Researcher: The target is a multi-sensor hybrid histidine kinase from Pseudomonadota, with this sequence: MSDADLNLLPLIDDEVIVELRDVMEDGFAELINIFLQDLPVQIEQLQGAIAQGNADDLYRVAHKLKSGCGSIGAPRLTELVRRLEQAGRQKTLEGAVELLRQAETVAGETVAGLQAQLN

The starting nanobody is: QVQLQESGGGLVQAGGSLRLSCAASGTISSNYTMGWYRQAPGKERELVAGINRFGITKYADSVKGRFTISRDNAKNTVYLQMNSLKPEDTAVYYCAVDDSVFLSDRDLWDYWGQGTQVTVSS

Predicted complex (target, then binder):
């Protein structure tokens, strides 16, 4: 999916949120807060892996973050993290700094969207 | 720093039942997932079932309706109730723990047990 196609993905998937509320019930807010607490640590880990040229760590951290993003209904962030995961798996880090910068921007927007779900 | 001890494996006839247990000890975060993988001879290891601390579960298609995963948070123990067992279920079953509430079906989980043999005879 190209950079132009990225903007076609919503920041928050409302259908995933509805389903997550139904399944989690009283635990919904706690799950969202766990994701929000983990996210800055995981982004810092991605940054460190890219700075050190550590493709294996990039792959491992991106994979875990991708799973979380998909589970809470953040498809635009999911796609960016998938590309970071692929860069780590293929050991092709040339574009990873730019992917991370895009992911950081989308992560900020996603955080705001998820925080609105807790009000 | 997490130790996993599986039990409950063994030999059973097709159509029978077994219940696997896995107790976790050591330093465990409050936000972990527990699960079971299995590996038959000559095959890749596959996720059988996983459960997070909120009770959200995932099952392999091949075991849905026959296997039930559950956990006892007070004992840090996960169980796999295996009913209607088939010879195809024969494998070494591994307990695994991941330091995340978000279930993943790749074998990148953080901690693994030594495995317990399940053999289902015809």
């Amino acid at each position: 999916m190209s950079d132009a196609d990225l903007n076609l993905l919503p920041l928050i998937d409302d259908e995933v949120i509805v389903e997550l509320r139904d399944v989690m019930e009283d635990g919904f807010a706690e799950l969202i807060n766990i994701f929000l607490q983990d996210l800055p640590v995981q982004i810092e880990q991605l940054q460190g892996a890219i700075a050190q040229g550590n493709a294996d760590d990039l792959y491992r951290v991106a994979h875990k973050l991708k799973s979380g993003c998909g589970s809470i209904g953040a498809p635009r962030l999911t796609e960016l993290v998938r590309r970071l995961e692929q860069a780590g798996r293929q050991k092709t880090l040339e574009g990873a700094v730019e992917l991370l910068r895009q992911a950081e921007t989308v992560a900020g927007e996603t955080v705001a969207g998820l925080q609105a779900q807790l009000n | 720093q997490v130790q996993l001890q599986e039990s409950g494996g063994g030999l059973v006839q097709a159509g029978g039942s077994l219940r696997l247990s896995c107790a976790a000890s050591g330093t465990i975060s409050s936000n972990y997932t527990m699960g079971w993988y299995r590996q038959a001879p000559g095959k890749e290891r596959e996720l059988v079932a996983g459960i997070n601390r909120f009770g959200i579960t995932k099952y392999a298609d091949s075991v849905k309706g026959r296997f039930t995963i559950s956990r006892d948070n007070a004992k840090n123990t996960v169980y796999l109730q295996m009913n209607s067992l088939k010879p195809e279920d024969t494998a070494v079953y591994y307990c695994a723990v991941d330091d995340s509430v978000f279930l993943s079906d790749r074998d990148l989980w953080d901690y693994w047990g030594q495995g317990t043999q399940v053999t289902v005879s015809s």

Modeller: All structures and outcomes here are computed predictions rather than measurements, so real binding may differ.

Researcher: Numbering each chain sequentially, the first trial changes the nanobody's Arg53 to Glu, Phe102 to Leu and Arg106 to Lys. On the target, Arg53 forms a salt bridge with Glu30, Arg106 touches His63, and Phe102 nestles among Leu31, Phe35, Gly68, Ser71 and Ile72. What happens?

Modeller: The combination is predicted to weaken binding, and the variant cannot be placed reliably. Glu53 may repel the target's Glu30, and leucine may fill less space than the ring, but their effects cannot be separated.

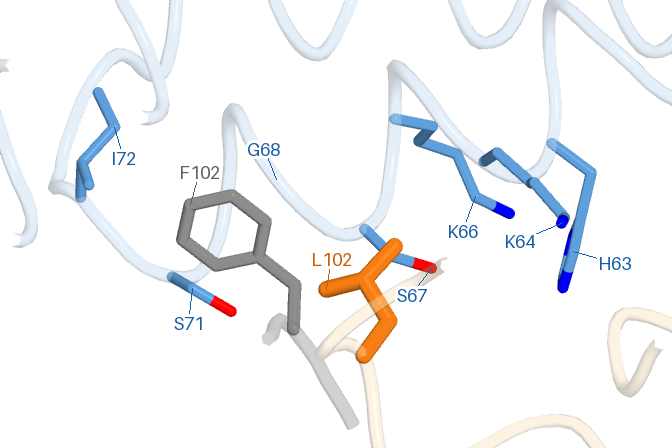
Phe102 to Leu, overlaid on the earlier pose near target Gly68, Ser71 and Ile72, with the old side chain gray, the new one orange and target residues blue. Only one of the repeated predictions is pictured each time, with dashes for its possible hydrogen bonds; some don't hold up in repeat predictions, and the text doesn't count them.

Researcher: Back on the starting design, what about Asn31 to Asp with Phe102 to Tyr? Asn31, in CDR1, touches the target's Ile34, and Phe102, in CDR3, occupies that largely nonpolar patch.

Modeller: Weaker binding is predicted, with no dependable pose. Both mutations add polarity beside hydrophobic target residues, where shedding water could be costly.

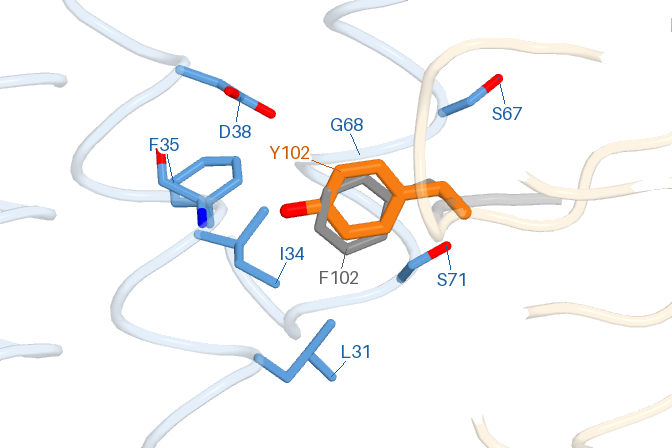
Phe102 to Tyr, near target Leu31, Phe35 and Gly68.

Researcher: Next come Asn31 to Val, Ser104 to Asn and Asp110 to Ala. The original residues respectively touch the target's Ile34, hydrogen-bond to its His63 and pair with its Lys64.

Modeller: These are predicted to weaken binding too. The new contacts are uncertain, but alanine cannot form a salt bridge, which may account for part of the loss.

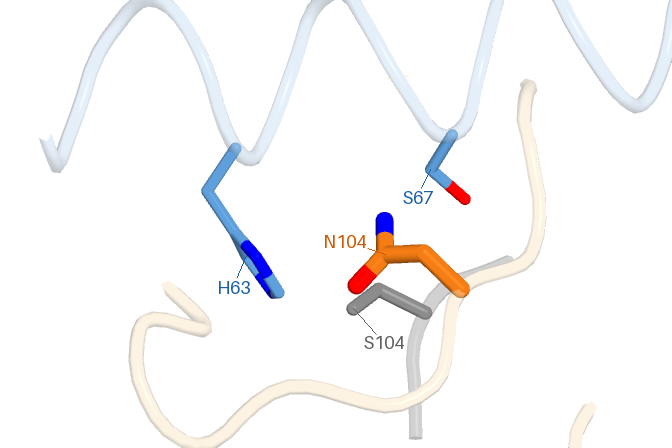
Ser104 to Asn, with target His63 and Ser67.

Researcher: And Asn31 to Tyr with Ile56 to Leu? Asn31 lies against target Ile34, while Ile56, in CDR2, meets target Val23 and Met24.

Modeller: The pair is predicted to weaken binding, and its placement is unclear. Tyrosine may be too bulky beside Ile34, although neither mutation is tested alone.

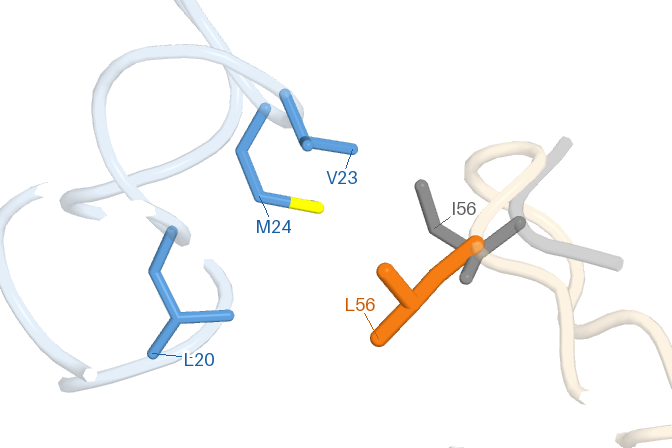
Ile56 to Leu, near target Leu20, Val23 and Met24.

Researcher: Within CDR3, a trial combines Val101 to Tyr, Phe102 to Tyr, Arg106 to Lys and Asp110 to Ala. Val101 touches target Leu31 and Ile34, beside the Phe102 patch. Arg106 meets target His63, and Asp110 pairs with Lys64.

Modeller: Binding is predicted to weaken, so the starting design remains the baseline. No trustworthy pose emerges. The tyrosines could crowd the hydrophobic surface, while alanine removes a charge that complements the target.

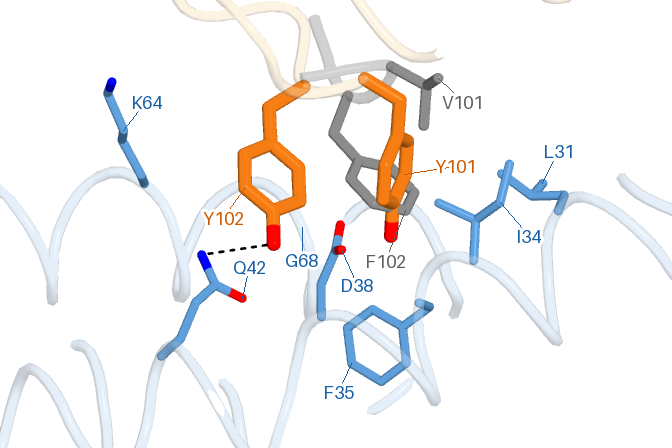
Val101 to Tyr and Phe102 to Tyr, near target Leu31, Ile34 and Phe35.

Researcher: How about Arg53 to Lys, Ile56 to Leu and Leu108 to Thr? Their present target partners are Glu30 for Arg53, Val23 and Met24 for Ile56, and Tyr59 and His63 for Leu108.

Modeller: This set is predicted to strengthen binding and becomes the baseline. Lys53 keeps the salt bridge, and Leu56 retains Met24. Thr108 preserves its neighbours and adds a backbone hydrogen bond with target Arg60. That bond may help, though no single mutation can take the credit. Leu56 is evidently tolerated here, which casts more suspicion on the earlier Tyr31.

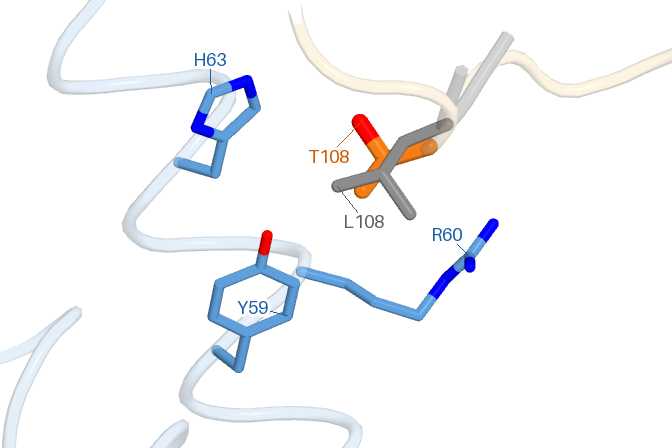
Leu108 to Thr, with target Tyr59, Arg60 and His63.

Researcher: On that baseline, what does Ser104 to Asp do alone? The serine hydrogen-bonds to target His63.

Modeller: It is predicted to weaken binding. Aspartate keeps the hydrogen bond and also rests against His63, so the contacts do not explain the loss.

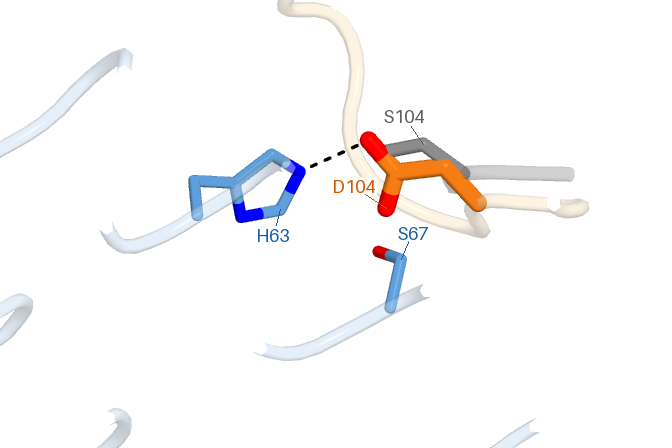
Ser104 to Asp, beside target His63 and Ser67.

Researcher: The next trial combines Thr33 to Ser, Lys58 to Ile, Ser104 to Asp and Arg106 to Gly. Thr33 and Lys58 have no consistent target partners. Ser104 and Arg106 both contact target His63, and Arg106 also pairs with Glu85 while lying near Lys66 and Arg89.

Modeller: Together they are predicted to strengthen binding, and all are carried forward. Ser33 and Ile58 still lack steady contacts, Asp104 bonds to His63, and Gly106 only grazes it. The nanobody's Asp107 gains a hydrogen bond to target Tyr59, and Thr108 reaches target Lys64. Removing arginine may relieve repulsion from Lys66 and Arg89 enough to offset the lost salt bridge, or glycine may let the loop settle differently. Since Asp104 alone fares worse, its companions probably either outweigh it or change its effect.

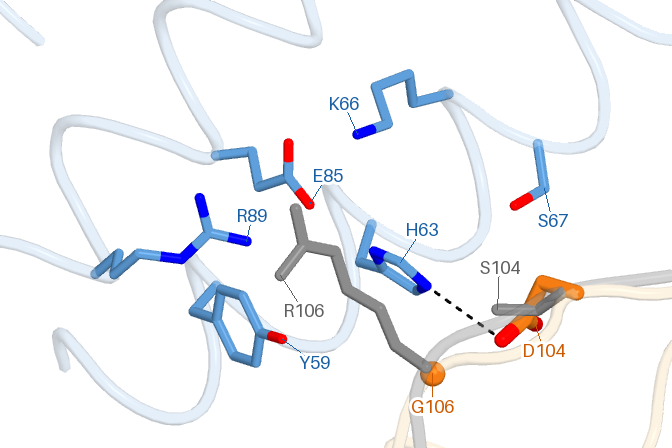
Arg106 to Gly and Ser104 to Asp, near target His63, Lys66, Glu85 and Arg89.

Researcher: What about Phe54 to Tyr? This CDR2 ring lies against target Met24, Glu30, Leu31 and Ile34.

Modeller: The added hydroxyl is predicted to weaken binding. Tyr54 hydrogen-bonds to Glu30 and touches Met24 and Gly27, but leaves Leu31 and Ile34. Elsewhere, Phe102 trades target Ile72 for Ile34, Thr108 gains a backbone bond with target Lys64, and the nanobody's Asn31 and Leu56 lose their packing. The new hydrogen bonds apparently fail to repay the disturbed hydrophobic fit.

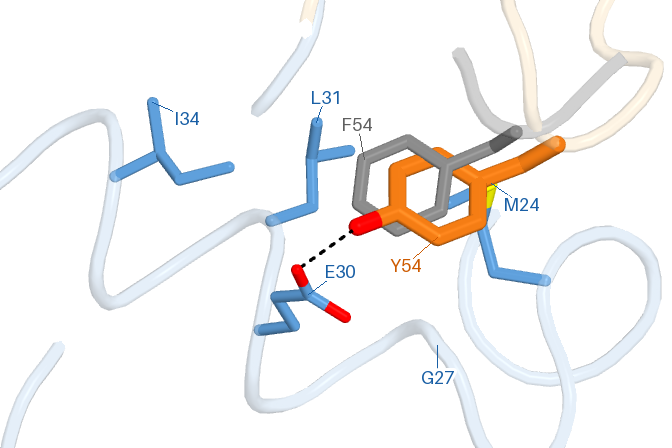
Phe54 to Tyr, among target Met24, Gly27, Glu30, Leu31 and Ile34.

Researcher: Next is Ile28 to Leu with Asp107 to Leu. Ile28, in CDR1, makes no lasting target contact, while Asp107 has that hydrogen bond to Tyr59.

Modeller: Stronger binding is predicted, and both join the baseline. Neither leucine consistently touches the target, so the contacts leave this gain unexplained.

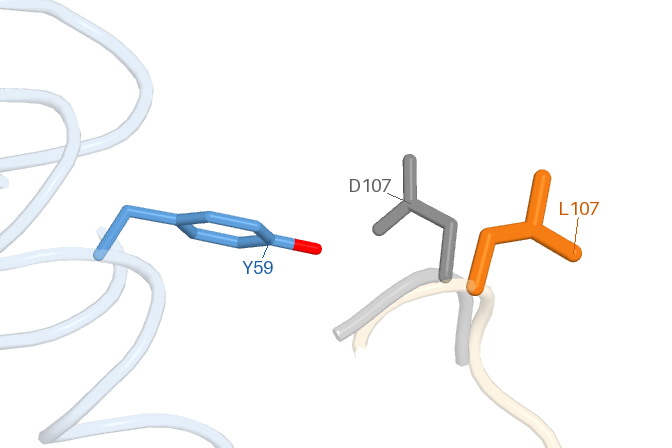
Asp107 to Leu, with target Tyr59.

Researcher: And Phe102 to Leu with Thr108 to Gly? The ring still sits among target Leu31, Phe35, Gly68, Ser71 and Ile72, and Thr108 touches target Tyr59 and His63.

Modeller: This is predicted to weaken binding greatly, leaving no reliable pose. Leucine is hydrophobic but lacks the ring's broad, flat face, and another glycine could make CDR3 too flexible. Either might contribute.

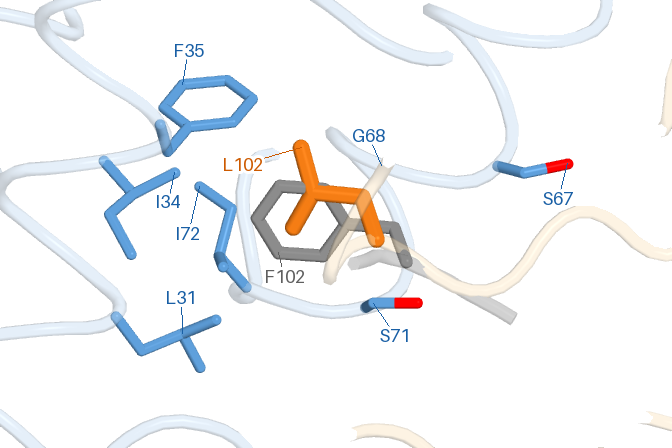
Phe102 to Leu, near target Leu31, Phe35 and Ile72.

Researcher: Another trial combines Asn31 to Gln, Phe54 to Met, Phe102 to Leu and Thr108 to Val. Asn31 and Phe54 share target Ile34, both rings touch target Leu31, and Thr108 meets Tyr59 and His63.

Modeller: Much weaker binding is predicted, and the arrangement is uncertain. Both aromatic rings give way to more flexible side chains, suggesting that hydrophobicity without the matching shape is insufficient, though the other mutations may also matter.

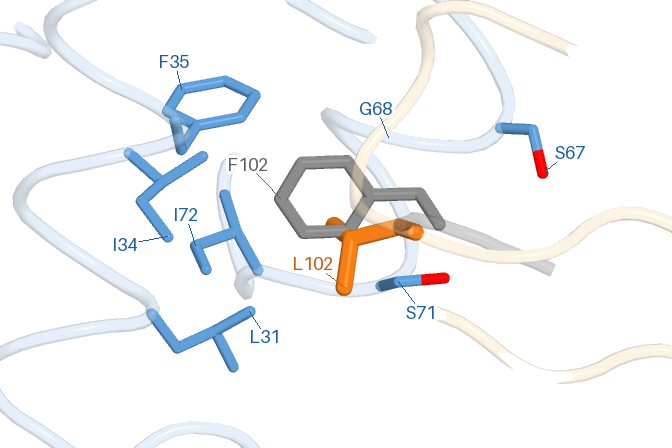
Phe102 to Leu, with target Leu31, Ile34, Phe35 and Gly68.

Researcher: What does Lys53 to His do by itself? The lysine forms the salt bridge with target Glu30.

Modeller: It is predicted to weaken binding sharply. His53 has no stable target contact. Histidine is shorter and mostly uncharged at neutral pH, so it probably lacks the reach and charge that let both lysine and arginine pair with Glu30.

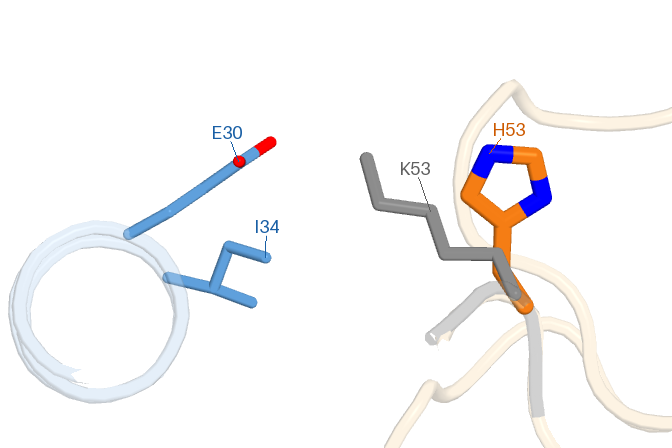
Lys53 to His, near target Glu30 and Ile34.

Researcher: And Phe102 to Asn alone, where the ring spans the target helices carrying Phe35 and Gly68?

Modeller: Binding is predicted to weaken greatly, with no convincing placement. This trial isolates position 102. The target's Gly68 has no side chain, which plausibly leaves a hollow that a ring fills and a small polar amide cannot.

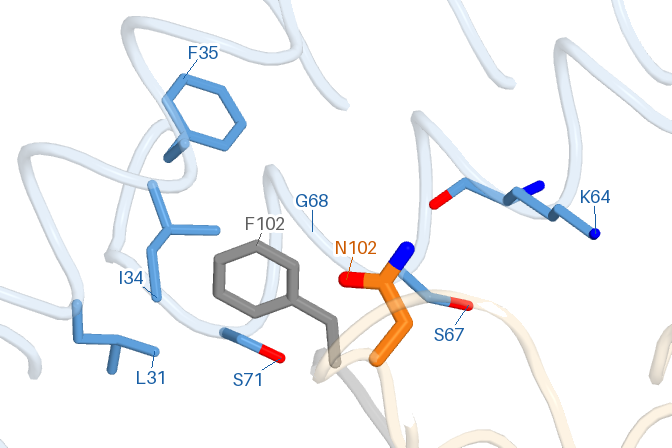
Phe102 to Asn, overlaid on the earlier pose near target Leu31, Phe35 and Gly68.

Researcher: What about Phe102 to Arg, Gly106 to Lys and Asp110 to Leu? Phe102 occupies its usual patch, Gly106 brushes target His63, and Asp110 now pairs with target Arg60 and Lys64.

Modeller: These are predicted to weaken binding severely. The contacts cannot be assigned, but arginine would bring charge into a nonpolar site. All three also make CDR3 more positive, which probably suits this basic stretch of the target poorly.

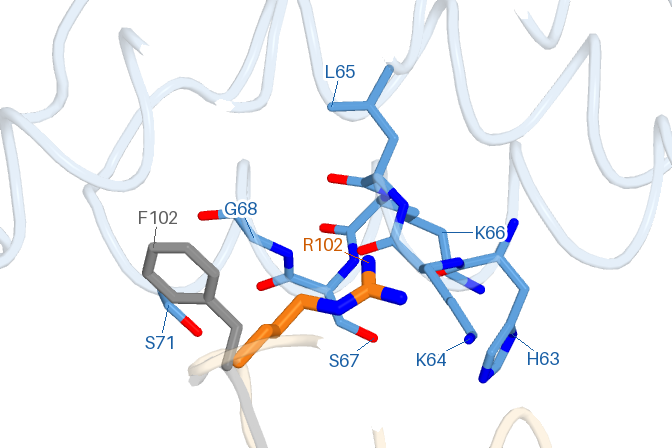
Phe102 to Arg, overlaid on the earlier pose near target Lys64, Ser67 and Gly68.

Researcher: Next is Leu103 to Pro. This CDR3 leucine makes only glancing contact with target Ser67.

Modeller: Proline is predicted to strengthen binding and is kept. Its backbone hydrogen-bonds to Ser67. The nanobody's Asp104 exchanges its His63 hydrogen bond for a salt bridge with target Lys64, Asp105 bonds to His63 instead, and Phe54 reaches target Gly27. Meanwhile, Leu56 loses its packing against Met24, as does Thr108 against His63. Proline restricts the backbone, so it may hold the loop in a shape that suits this helix.

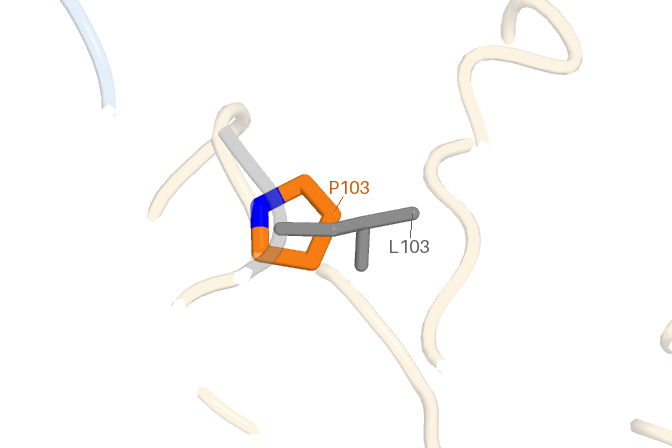
Leu103 to Pro, with no target residue close enough to be drawn.

Researcher: How do Phe54 to Asn, Asp98 to Gln, Phe102 to Tyr and Asp104 to Trp fare? Both rings cover the surface around target Leu31, both aspartates pair with target Lys64, and Asp104 also touches His63.

Modeller: They are predicted to weaken binding substantially, and no pose is dependable. Removing both charges while altering both rings probably disrupts the polar and hydrophobic parts of the interface together.

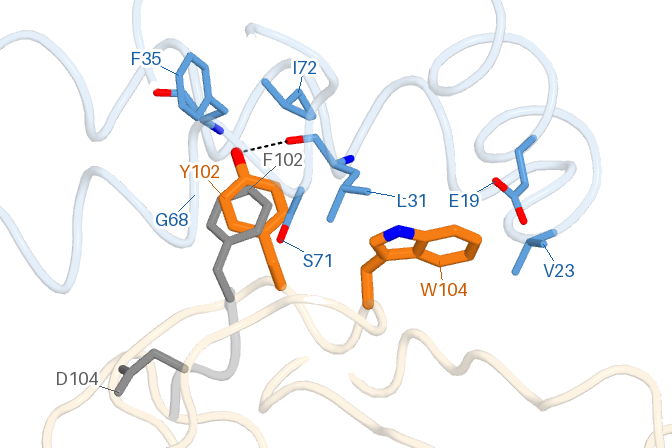
Phe102 to Tyr and Asp104 to Trp, with target Val23, Leu31, Phe35 and Ser71.

Researcher: And Leu28 to Ile, Leu56 to Ile, Asp104 to Ser and Thr108 to Leu? Leu28 has no steady partner, and Leu56 skims target Leu20, Met24 and Ser71. Asp104 meets target His63 and Lys64, and Thr108 rests against Arg60.

Modeller: Restoring these starting residues is predicted to weaken binding greatly, so the baseline stands. Ile28 remains without a partner, Ile56 contacts Met24, and Leu108 touches Arg60 and His63 with a backbone bond to Lys64. The nanobody's Asp110 regains a Lys64 salt bridge, but Ser104 loses that pairing and only brushes target His63 and Ser67. Aspartate at 104 may have become valuable in the remodelled loop, despite hurting earlier, although this trial does not isolate it.

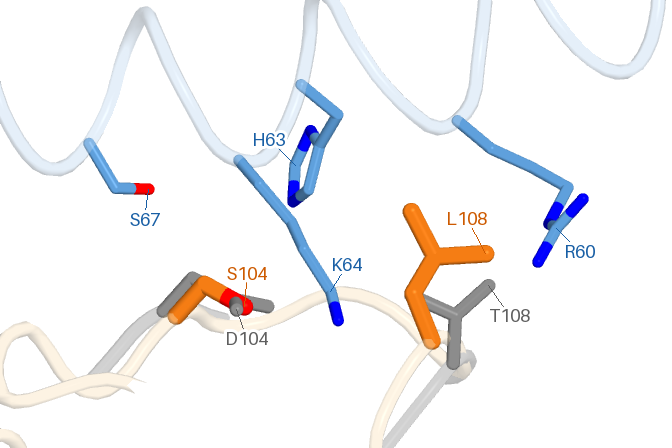
Thr108 to Leu and Asp104 to Ser, near target Arg60, His63, Lys64 and Ser67.

Researcher: Which design comes out best overall?

Modeller: The baseline that gains Pro103, which is predicted to bind far more strongly than the start. It carries Ile28 to Leu, Thr33 to Ser, Arg53 to Lys, Ile56 to Leu, Lys58 to Ile, Leu103 to Pro, Ser104 to Asp, Arg106 to Gly, Asp107 to Leu and Leu108 to Thr.

Its sequence is: QVQLQESGGGLVQAGGSLRLSCAASGTLSSNYSMGWYRQAPGKERELVAGINKFGLTIYADSVKGRFTISRDNAKNTVYLQMNSLKPEDTAVYYCAVDDSVFPDDGLTWDYWGQGTQVTVSS

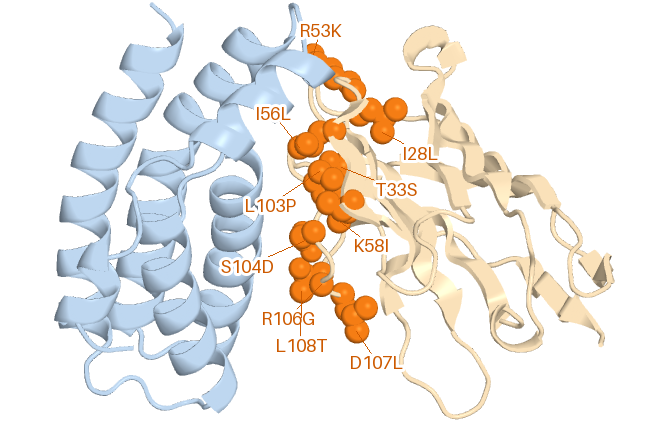
The whole final complex, with the target pale blue, the nanobody pale orange and side chains that differ from the start as orange spheres.

Researcher: What does this target want from a binder?

Modeller: The predictions favor close hydrophobic cover of the target's Met24, Leu31, Ile34, Phe35 and Ile72. The binder supplies this through Phe54 and Phe102, supported by Val101 and Asn31. Beside that patch, they favor a long, positive side chain at binder position 53 to reach target Glu30.

Along the target helix carrying Arg60, His63, Lys64 and Ser67, they favor an acidic CDR3 with proline at 103. Binder Asp98 and Asp104 pair with Lys64, Asp105 and the Gly106 backbone hydrogen-bond to His63, and Thr108 touches Arg60. Support for these residues, apart from the proline, comes from contacts and combined mutations, and Asp104 appears to depend on its surroundings.

The clearest things to avoid are a small polar residue at 102, tyrosine at 54 and histidine at 53, each predicted to weaken binding alone. Combined mutations also argue against other replacements of Phe102 and against stripping away the acidic residues that face Lys64. An extra hydrogen bond is not favored when it comes at the expense of the hydrophobic fit.